A lone aspartate, lying on a strand near two cysteines, supplies the only acidic side chain of a site that also spans loops and helices. It belongs to our target, a NIF system FeS cluster assembly NifU N-terminal domain-containing protein from unclassified Pelagibacteraceae.

Target sequence: MDLDIIKIASDTTNNKILKDYTHRSKYKNKTCGDIIEMRVNIKKNIIQDIGYQTKSCVYCQASASLISHKLIKKSKNKVNYLLKNLIDYFENEIKPLPKNLNKFNKLFNKKNISRKNCVLMPLIALKKLSIDE

Starting nanobody, numbered sequentially along its chain: QVQLQESGGGLVQPGGSLRLSCAASGDVSSIQVLGWYRQSPGKQRELVATITSGGDTEHVYSVKGRFTISRENAKNAWYLQMNSLKPEDTGVYYCHAFVYGRGFSWGQGTQVTVSS

In silico complex, binder last:
């Protein structure tokens, strides 16, 4: 296992119960039974905070940690950008990630293809929040 | 649900050796990855080595060839063999486990001091 996956997953800053939230979703992976709940506070089109709770593998936890750090204090429009580029990456299998998403290369690479379903769980939960609607 | 206890730290001269132990209790079968971290004075905790439940090991470059992580399944114990110790290896060493479904568990730490 790449040492960077453990380092990313061990950053649990946003692994928390976010009490002051505007959006919430929960996703269960029916294949393995892993779960994630994602709560987001958006004010004036800016993501103020994200909290996630998860019972999952280390790859899911690393993914949730990276995504939350990328989005906090950013425009809500960045959510759709992230969803499109990161989910489509595994579905298309070919396109390199854009330069501004380079930190995701540790997770979104061919070495982790067998863990695709774990890596995508926080993105699926994020998509269910419908933040761009 | 998993408790970790380190032992084996101490004072040693440069070039010496120490063996750290991490004993686990509780739901130890759910440990997916165990790592050793260290915290030097005035610095952040840094990863030193990892071992997966499948036995795969990784070591950071600064300790590769000098430190070896290992596991003894019969005793629910993990080890960090530290050879050719240097003053920059001084710090508090923590064992750290990722437990499936529960997250991370930390030990209390053991002090390693490399000094003439």
């Amino acid at each position: 296992m790449d040492l960077d996956i453990i380092k990313i997953a061990s950053d649990t800053t946003n692994n928390k119960i976010l009490k002051d939230y505007t959006h919430r979703s929960k996703y269960k992976n029916k294949t393995c039974g892993d779960i994630i709940e994602m709560r987001v506070n958006i004010k004036k089109n800016i993501i103020q905070d994200i909290g996630y709770q998860t019972k999952s593998c280390v790859y899911c936890q690393a993914s949730a940690s990276l995504i939350s750090h990328k989005l906090i204090k950013k425009s809500k429009n960045k959510v759709n950008y992230l969803l499109k580029n990161l989910i489509d990456y595994f579905e298309n299998e070919i396109k390199p990630l854009p330069k501004n998403l380079n930190k995701f290369n540790k997770l979104f690479n061919k070495k982790n293809i067998s863990r695709k379903n774990c890596v995508l769980m926080p993105l699926i939960a994020l998509k269910k929040l419908s933040i761009d609607e | 649900q998993v408790q970790l206890q380190e032992s084996g730290g101490g004072l040693v001269q440069p070039g010496g050796s120490l063996r750290l132990s991490c004993a686990a209790s509780g739901d130890v079968s759910s440990i997916q990855v165990l790592g050793w971290y260290r915290q030097s004075p005035g610095k952040q905790r840094e990863l030193v080595a990892t071992i997966t439940s499948g036995g795969d090991t990784e070591h950071v470059y600064s300790v590769k060839g000098r430190f070896t992580i290992s596991r003894e399944n019969a005793k629910n114990a993990w080890y960090l063999q530290m050879n050719s110790l240097k003053p920059e290896d001084t710090g508090v060493y923590y064992c750290h486990a990722f437990v499936y479904g529960r997250g991370f568990s930390w030990g209390q730490g053991t002090q390693v001091t490399v000094s003439s």

All structures and effects here are computed, and none has been confirmed by experiment. Each variant is built on the baseline, the best design so far, and compared with it.

What happens when p.Gln32Glu in CDR1 is paired with p.Phe98Tyr in CDR3? The predicted effect is positive, and both substitutions enter the baseline. Gln32 only grazed the target's Cys57 and Val58, whereas Glu32 packs against both and hydrogen-bonds to the Val58 backbone. Tyr98 keeps phenylalanine's contacts with the target's Cys57, Val58 and Gln61 and adds a hydrogen bond to its Ser56 backbone. Either could explain the gain.

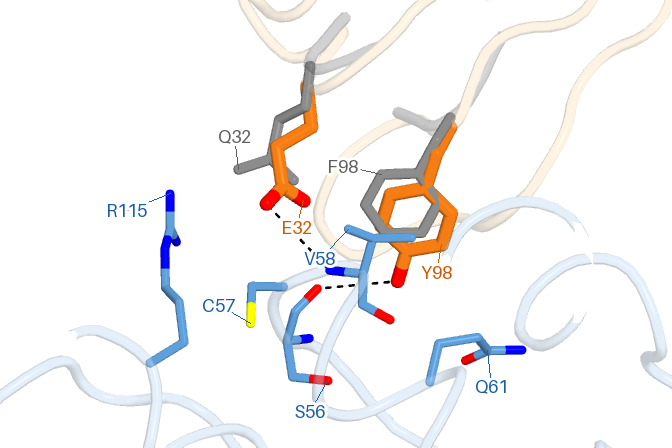
Substitutions p.Gln32Glu and p.Phe98Tyr near target Ser56, Cys57, Val58, Gln61 and Arg115, with old side chains gray, new ones orange and the target blue. Only one of the repeated predictions is pictured each time, with dashes for its possible hydrogen bonds; some don't hold up in repeat predictions, and the text doesn't count them.

How does p.Gly101Arg in CDR3 fare? It is predicted to stabilize the complex greatly and is carried forward. Glycine merely brushed the target's Thr54, Lys55 and Ser56. Arginine forms a salt bridge with the target's Asp34, hydrogen-bonds to its Cys32 backbone, packs against Lys55 and pairs backbone to backbone with Ser56. The binder's Glu32 also gains a salt bridge to target Arg115. A long, positive side chain appears well matched to this acidic spot.

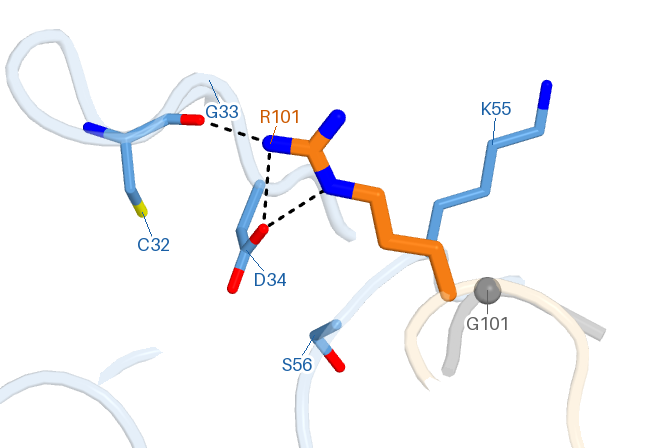
Substitution p.Gly101Arg near target Cys32, Asp34, Lys55 and Ser56.

What if p.Tyr98Phe now removes the hydroxyl? Predicted binding is essentially unchanged, so Tyr98 stays. The hydrogen bond to target Ser56 goes while the ring's packing remains. The hydroxyl seems dispensable, which hints that Glu32 supplied the first gain.

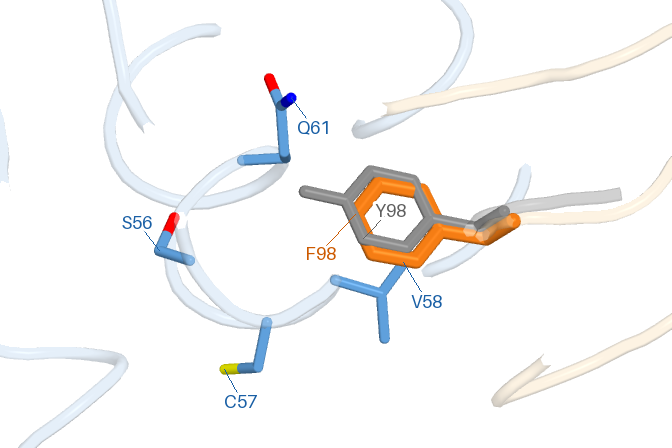
Substitution p.Tyr98Phe near target Ser56, Cys57, Val58 and Gln61.

What does p.Phe104Pro do in CDR3? This variant is a poorer predicted binder. Phenylalanine covered the target's Ala9, Ser10 and Thr12, but proline reaches only Thr12. The binder's Leu47 and Thr52 also lose contacts, although Glu32 gains one. The smaller ring probably covers too little surface.

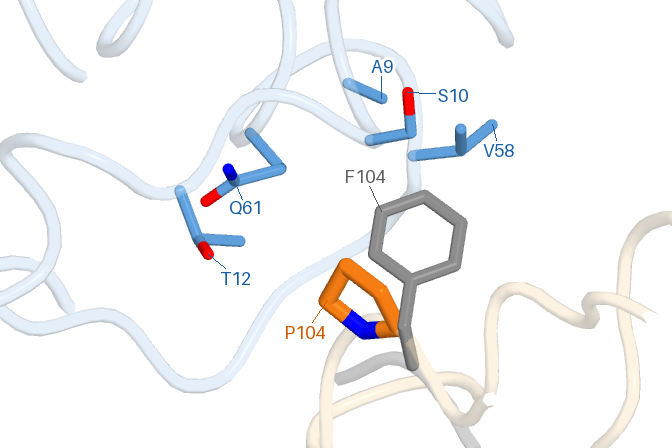
Substitution p.Phe104Pro near target Ala9, Ser10 and Thr12.

And p.Tyr100Val, in the same loop? It is predicted to impair binding severely. Tyr100 hydrogen-bonds to the target's Asp34 and lies against Asp34, Ser56 and Cys57. With valine, no reliable binding arrangement emerges, plausibly because it has neither the reach nor the hydroxyl.

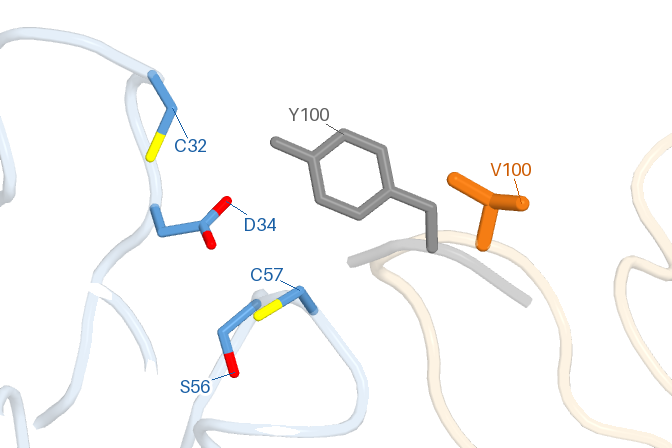
Substitution p.Tyr100Val near target Asp34, Ser56 and Cys57.

How does the longer side chain of p.Tyr100Arg compare? The predicted effect is strongly negative, and the binder cannot be placed with confidence. Arginine could in principle pair with the target's Asp34, but length and charge apparently do not replace tyrosine's flat ring.

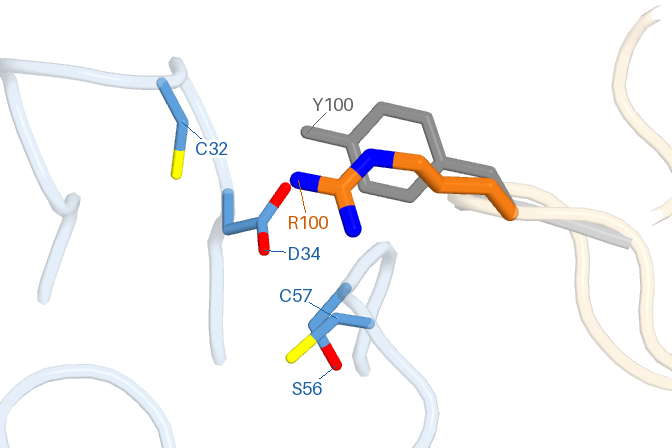
Substitution p.Tyr100Arg near target Asp34, Ser56 and Cys57.

What follows from p.Asp56Met in CDR2? We expect a much weaker binder. The binder's Asp56 hydrogen-bonds to the backbone of target Met1, while methionine makes no lasting contact. The salt bridge from Glu32 to target Arg115 disappears too, as does Leu47's contact with target Lys7. A hydrophobic side chain may be ill suited beside the polar end of the target chain.

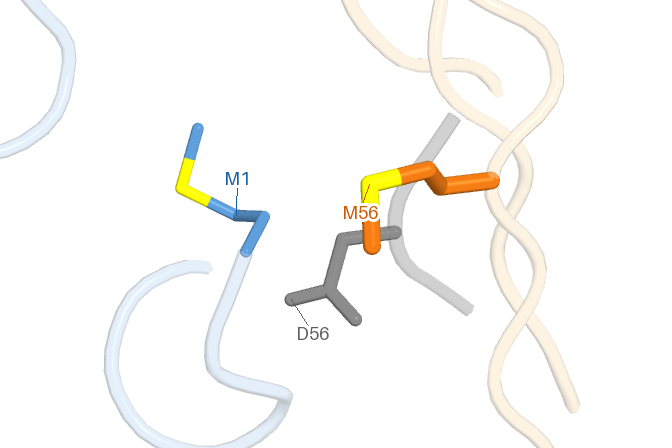
Substitution p.Asp56Met near target Met1.

Suppose p.Tyr98Phe comes with p.Arg102Gln in CDR3: what then? The predicted effect is neutral, and the baseline stands. Phe98 again keeps the packing without the hydrogen bond. Neither arginine nor glutamine at 102 steadily touches the target, which probably explains why that charge can go.

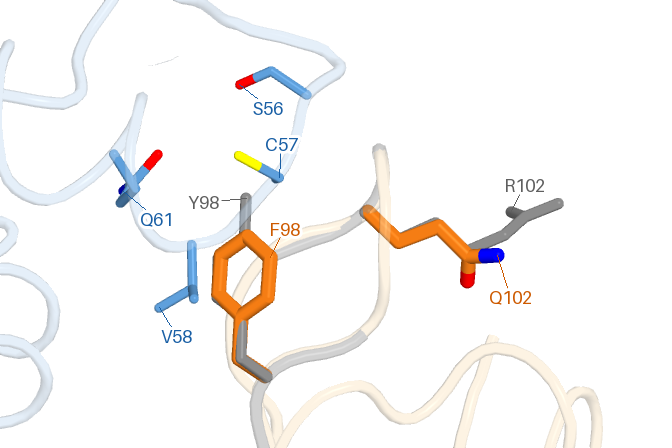
Substitutions p.Tyr98Phe and p.Arg102Gln, with target Ser56, Cys57, Val58 and Gln61.

What about reversing a charge with p.Arg101Glu? This is predicted to destabilize the complex greatly, leaving no trustworthy model of it. Glutamate cannot reproduce arginine's salt bridge with target Asp34 and would probably repel that residue.

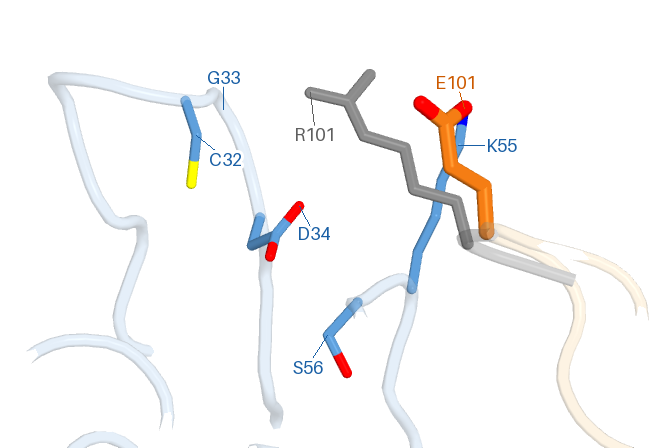
Substitution p.Arg101Glu near target Cys32, Asp34, Lys55 and Ser56.

How does an aromatic ring do there, in p.Arg101Tyr? The variant is a far poorer predicted binder, again with no dependable placement. Tyrosine can donate a hydrogen bond but has no positive charge for target Asp34, so bulk alone seems insufficient.

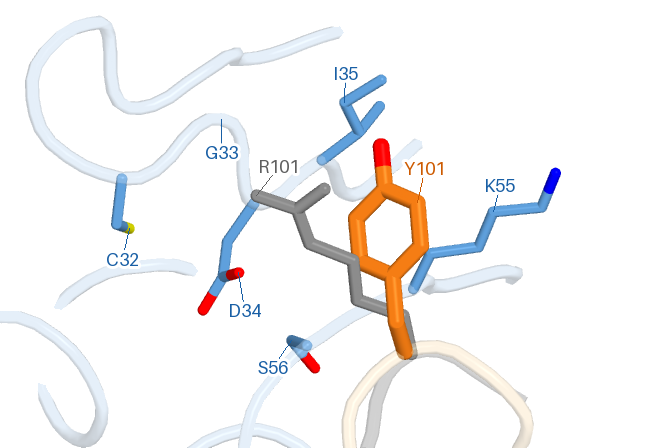
Substitution p.Arg101Tyr near target Cys32, Asp34, Lys55 and Ser56.

What does the opposite exchange bring in p.Tyr98Arg? It is predicted to impair binding sharply, and the docking becomes uncertain. Tyrosine rested on the target's Cys57, Val58 and Gln61, an uncharged patch that presumably suits a ring better than a flexible cation.

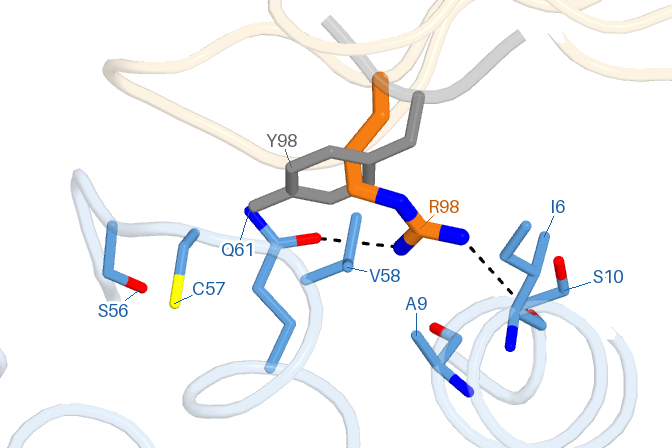
Substitution p.Tyr98Arg near target Ser56, Cys57, Val58 and Gln61.

Where do p.Asp56Glu and p.Tyr98Phe together leave us? Predicted binding is about level, and neither is kept. Though one carbon longer, glutamate preserves the hydrogen bond to the target's Met1 backbone, and Phe98 packs as before. Position 56 of the binder seems to allow some extra length.

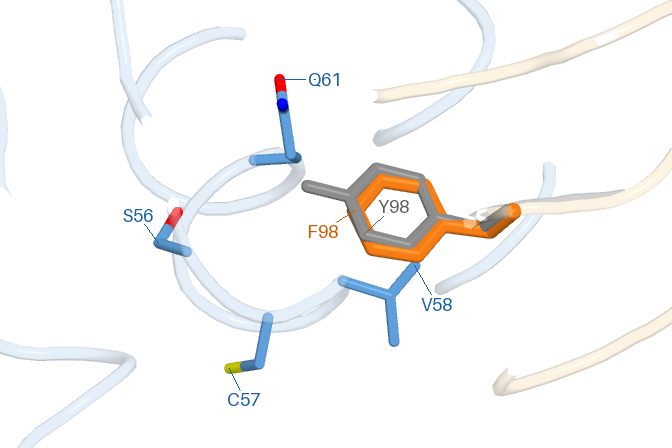
Substitution p.Tyr98Phe near target Ser56, Cys57, Val58 and Gln61.

What is the effect of p.Val33Thr in CDR1? The predicted effect is strongly negative. Valine touches the target's Met1 and Ile6, whereas threonine holds only Ile6. The two have similar shapes, so the likely cost is a hydroxyl replacing a methyl group against hydrophobic neighbors.

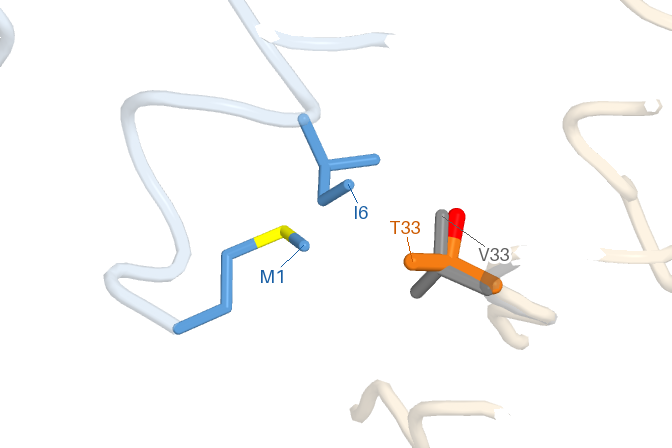
Substitution p.Val33Thr near target Met1 and Ile6.

How do p.Tyr98Val and p.Phe104Pro act in combination? The result is expected to be a much weaker binder. Val98 retains only the target's Val58, and Pro104 only its Thr12. The binder's His96 and Val99 gain hydrogen bonds to target Ser10 and Gln61, but Glu32 loses its salt bridge. Proline alone cost less, suggesting that losing the ring at 98 adds to the damage.

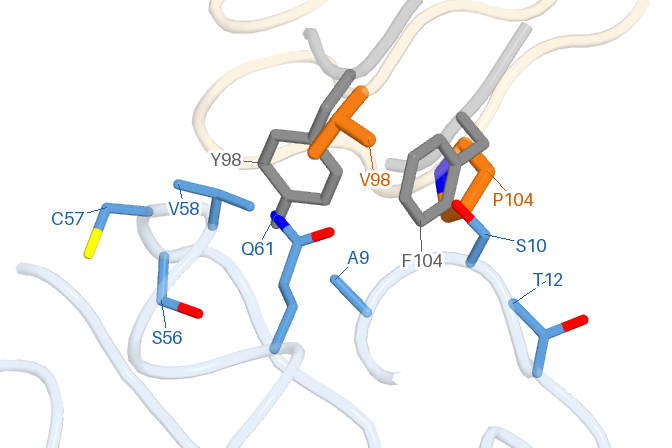
Substitutions p.Tyr98Val and p.Phe104Pro near target Ala9, Ser10, Thr12, Cys57, Val58 and Gln61.

What if two side chains grow, through p.Val33Ile and p.Tyr98Trp? The pair is predicted to destabilize the complex. Ile33 adds the target's Val58 to its Met1 and Ile6 contacts, and Trp98 keeps tyrosine's packing but loses the hydrogen bond. Meanwhile the binder's Glu32 loses both its hydrogen bond and its salt bridge. The added bulk may displace it, though we cannot say which substitution is responsible.

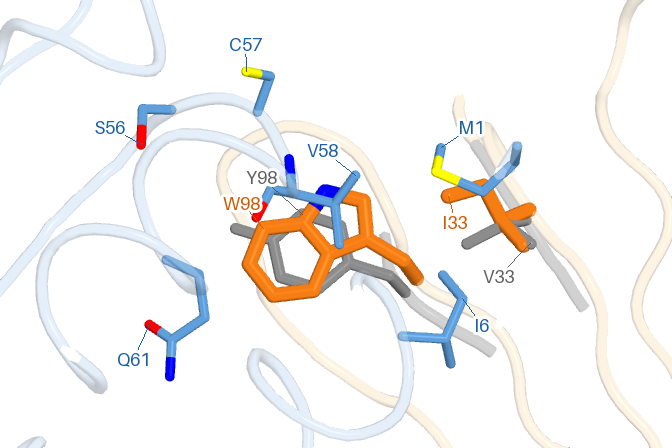
Substitutions p.Val33Ile and p.Tyr98Trp near target Met1, Ile6, Cys57, Val58 and Gln61.

What comes of p.Asp56Ser with p.Tyr100Leu? This is a far poorer predicted binder. The new serine hardly reaches target Met1, and Leu100 keeps only target Cys57, giving up Asp34 and Ser56. The loss fits the other replacements of Tyr100, but the serine may contribute.

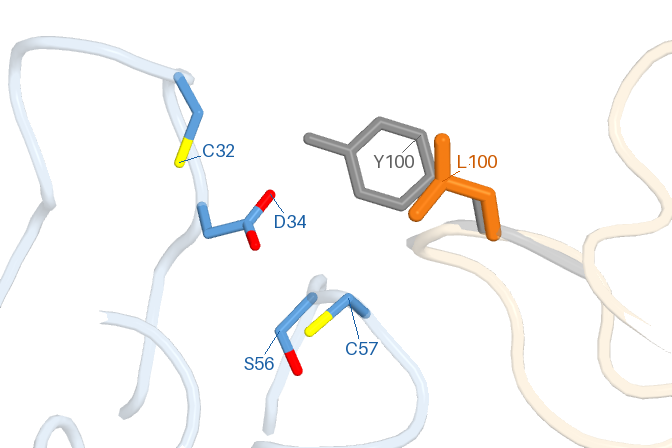
Substitution p.Tyr100Leu near target Asp34, Ser56 and Cys57.

And if p.Asp56Gln swaps the acid for an amide? Predicted binding hardly moves, and Asp56 stays. Glutamine only skims target Met1, and the binder's Leu47 and Thr52 each lose a contact. Neither the charge nor the hydrogen bond seems essential, then. Polarity may be what separates glutamine from methionine, but the contacts do not settle this.

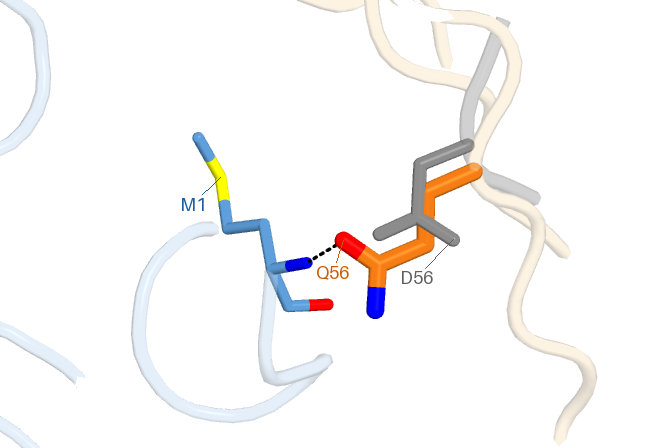
Substitution p.Asp56Gln near target Met1.

How does p.Val33Ile fare alongside p.Phe104Tyr? Together they are predicted to impair binding severely, and no credible arrangement is found. Val33 lay against the target's Met1 and Ile6, and Phe104 against its Ala9, Ser10 and Thr12. Either enlargement could crowd its site. Ile33 still docked when paired with Trp98, which casts suspicion on Tyr104 without isolating it.

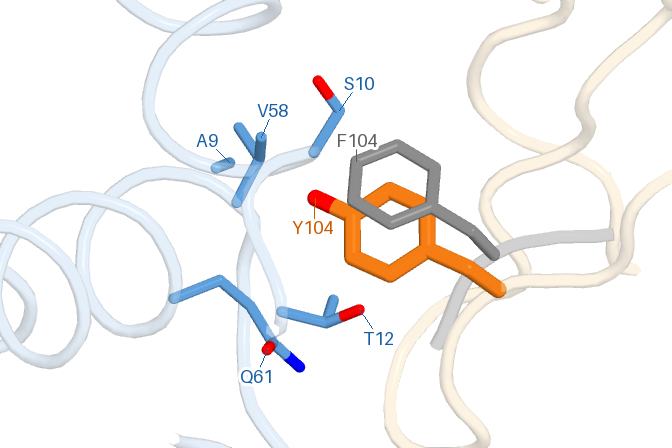
Substitutions p.Val33Ile and p.Phe104Tyr, with target Ala9, Ser10 and Thr12.

The best design overall carries p.Gln32Glu, p.Phe98Tyr and p.Gly101Arg. It is expected to be a much stronger binder than the starting nanobody, and its modelled interface is moderately confident.

Final sequence: QVQLQESGGGLVQPGGSLRLSCAASGDVSSIEVLGWYRQSPGKQRELVATITSGGDTEHVYSVKGRFTISRENAKNAWYLQMNSLKPEDTGVYYCHAYVYRRGFSWGQGTQVTVSS

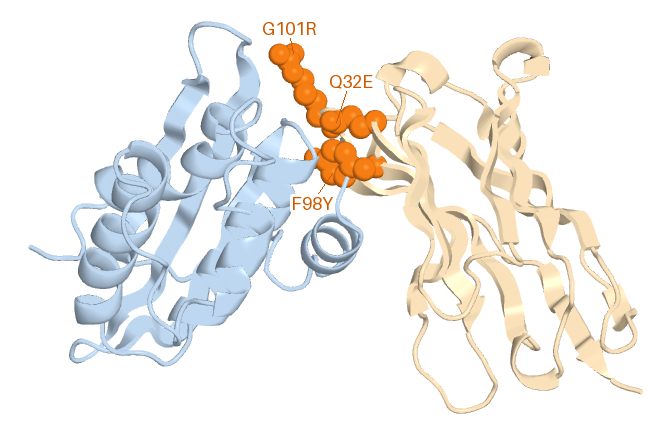
The whole final complex, with the target pale blue, the binder pale orange and side chains that differ from the start as orange spheres.

So what does this target want? The predictions favor a CDR3 that meets the target's Asp34 twice, through the charge of Arg101 and the hydrogen bond of Tyr100. They favor tyrosine or phenylalanine at binder position 98, over the target's Cys57, Val58 and Gln61, and phenylalanine at 104, over Ala9, Ser10 and Thr12. In CDR1, they favor Glu32 within reach of target Arg115 and a compact, hydrophobic Val33 against target Met1 and Ile6. Binder position 56 accepts aspartate, glutamate or glutamine, and 102 tolerates losing its charge. The binder's Tyr37, Leu47, Thr50, Thr52 and Glu58 also contact the target's N-terminal stretch, but their preferences are untested.

The predictions argue against replacing the binder's Tyr100 or Arg101, and against arginine at 98, proline at 104, threonine at 33 or methionine at 56. Enlarging position 33 together with 98 or 104 is also disfavored.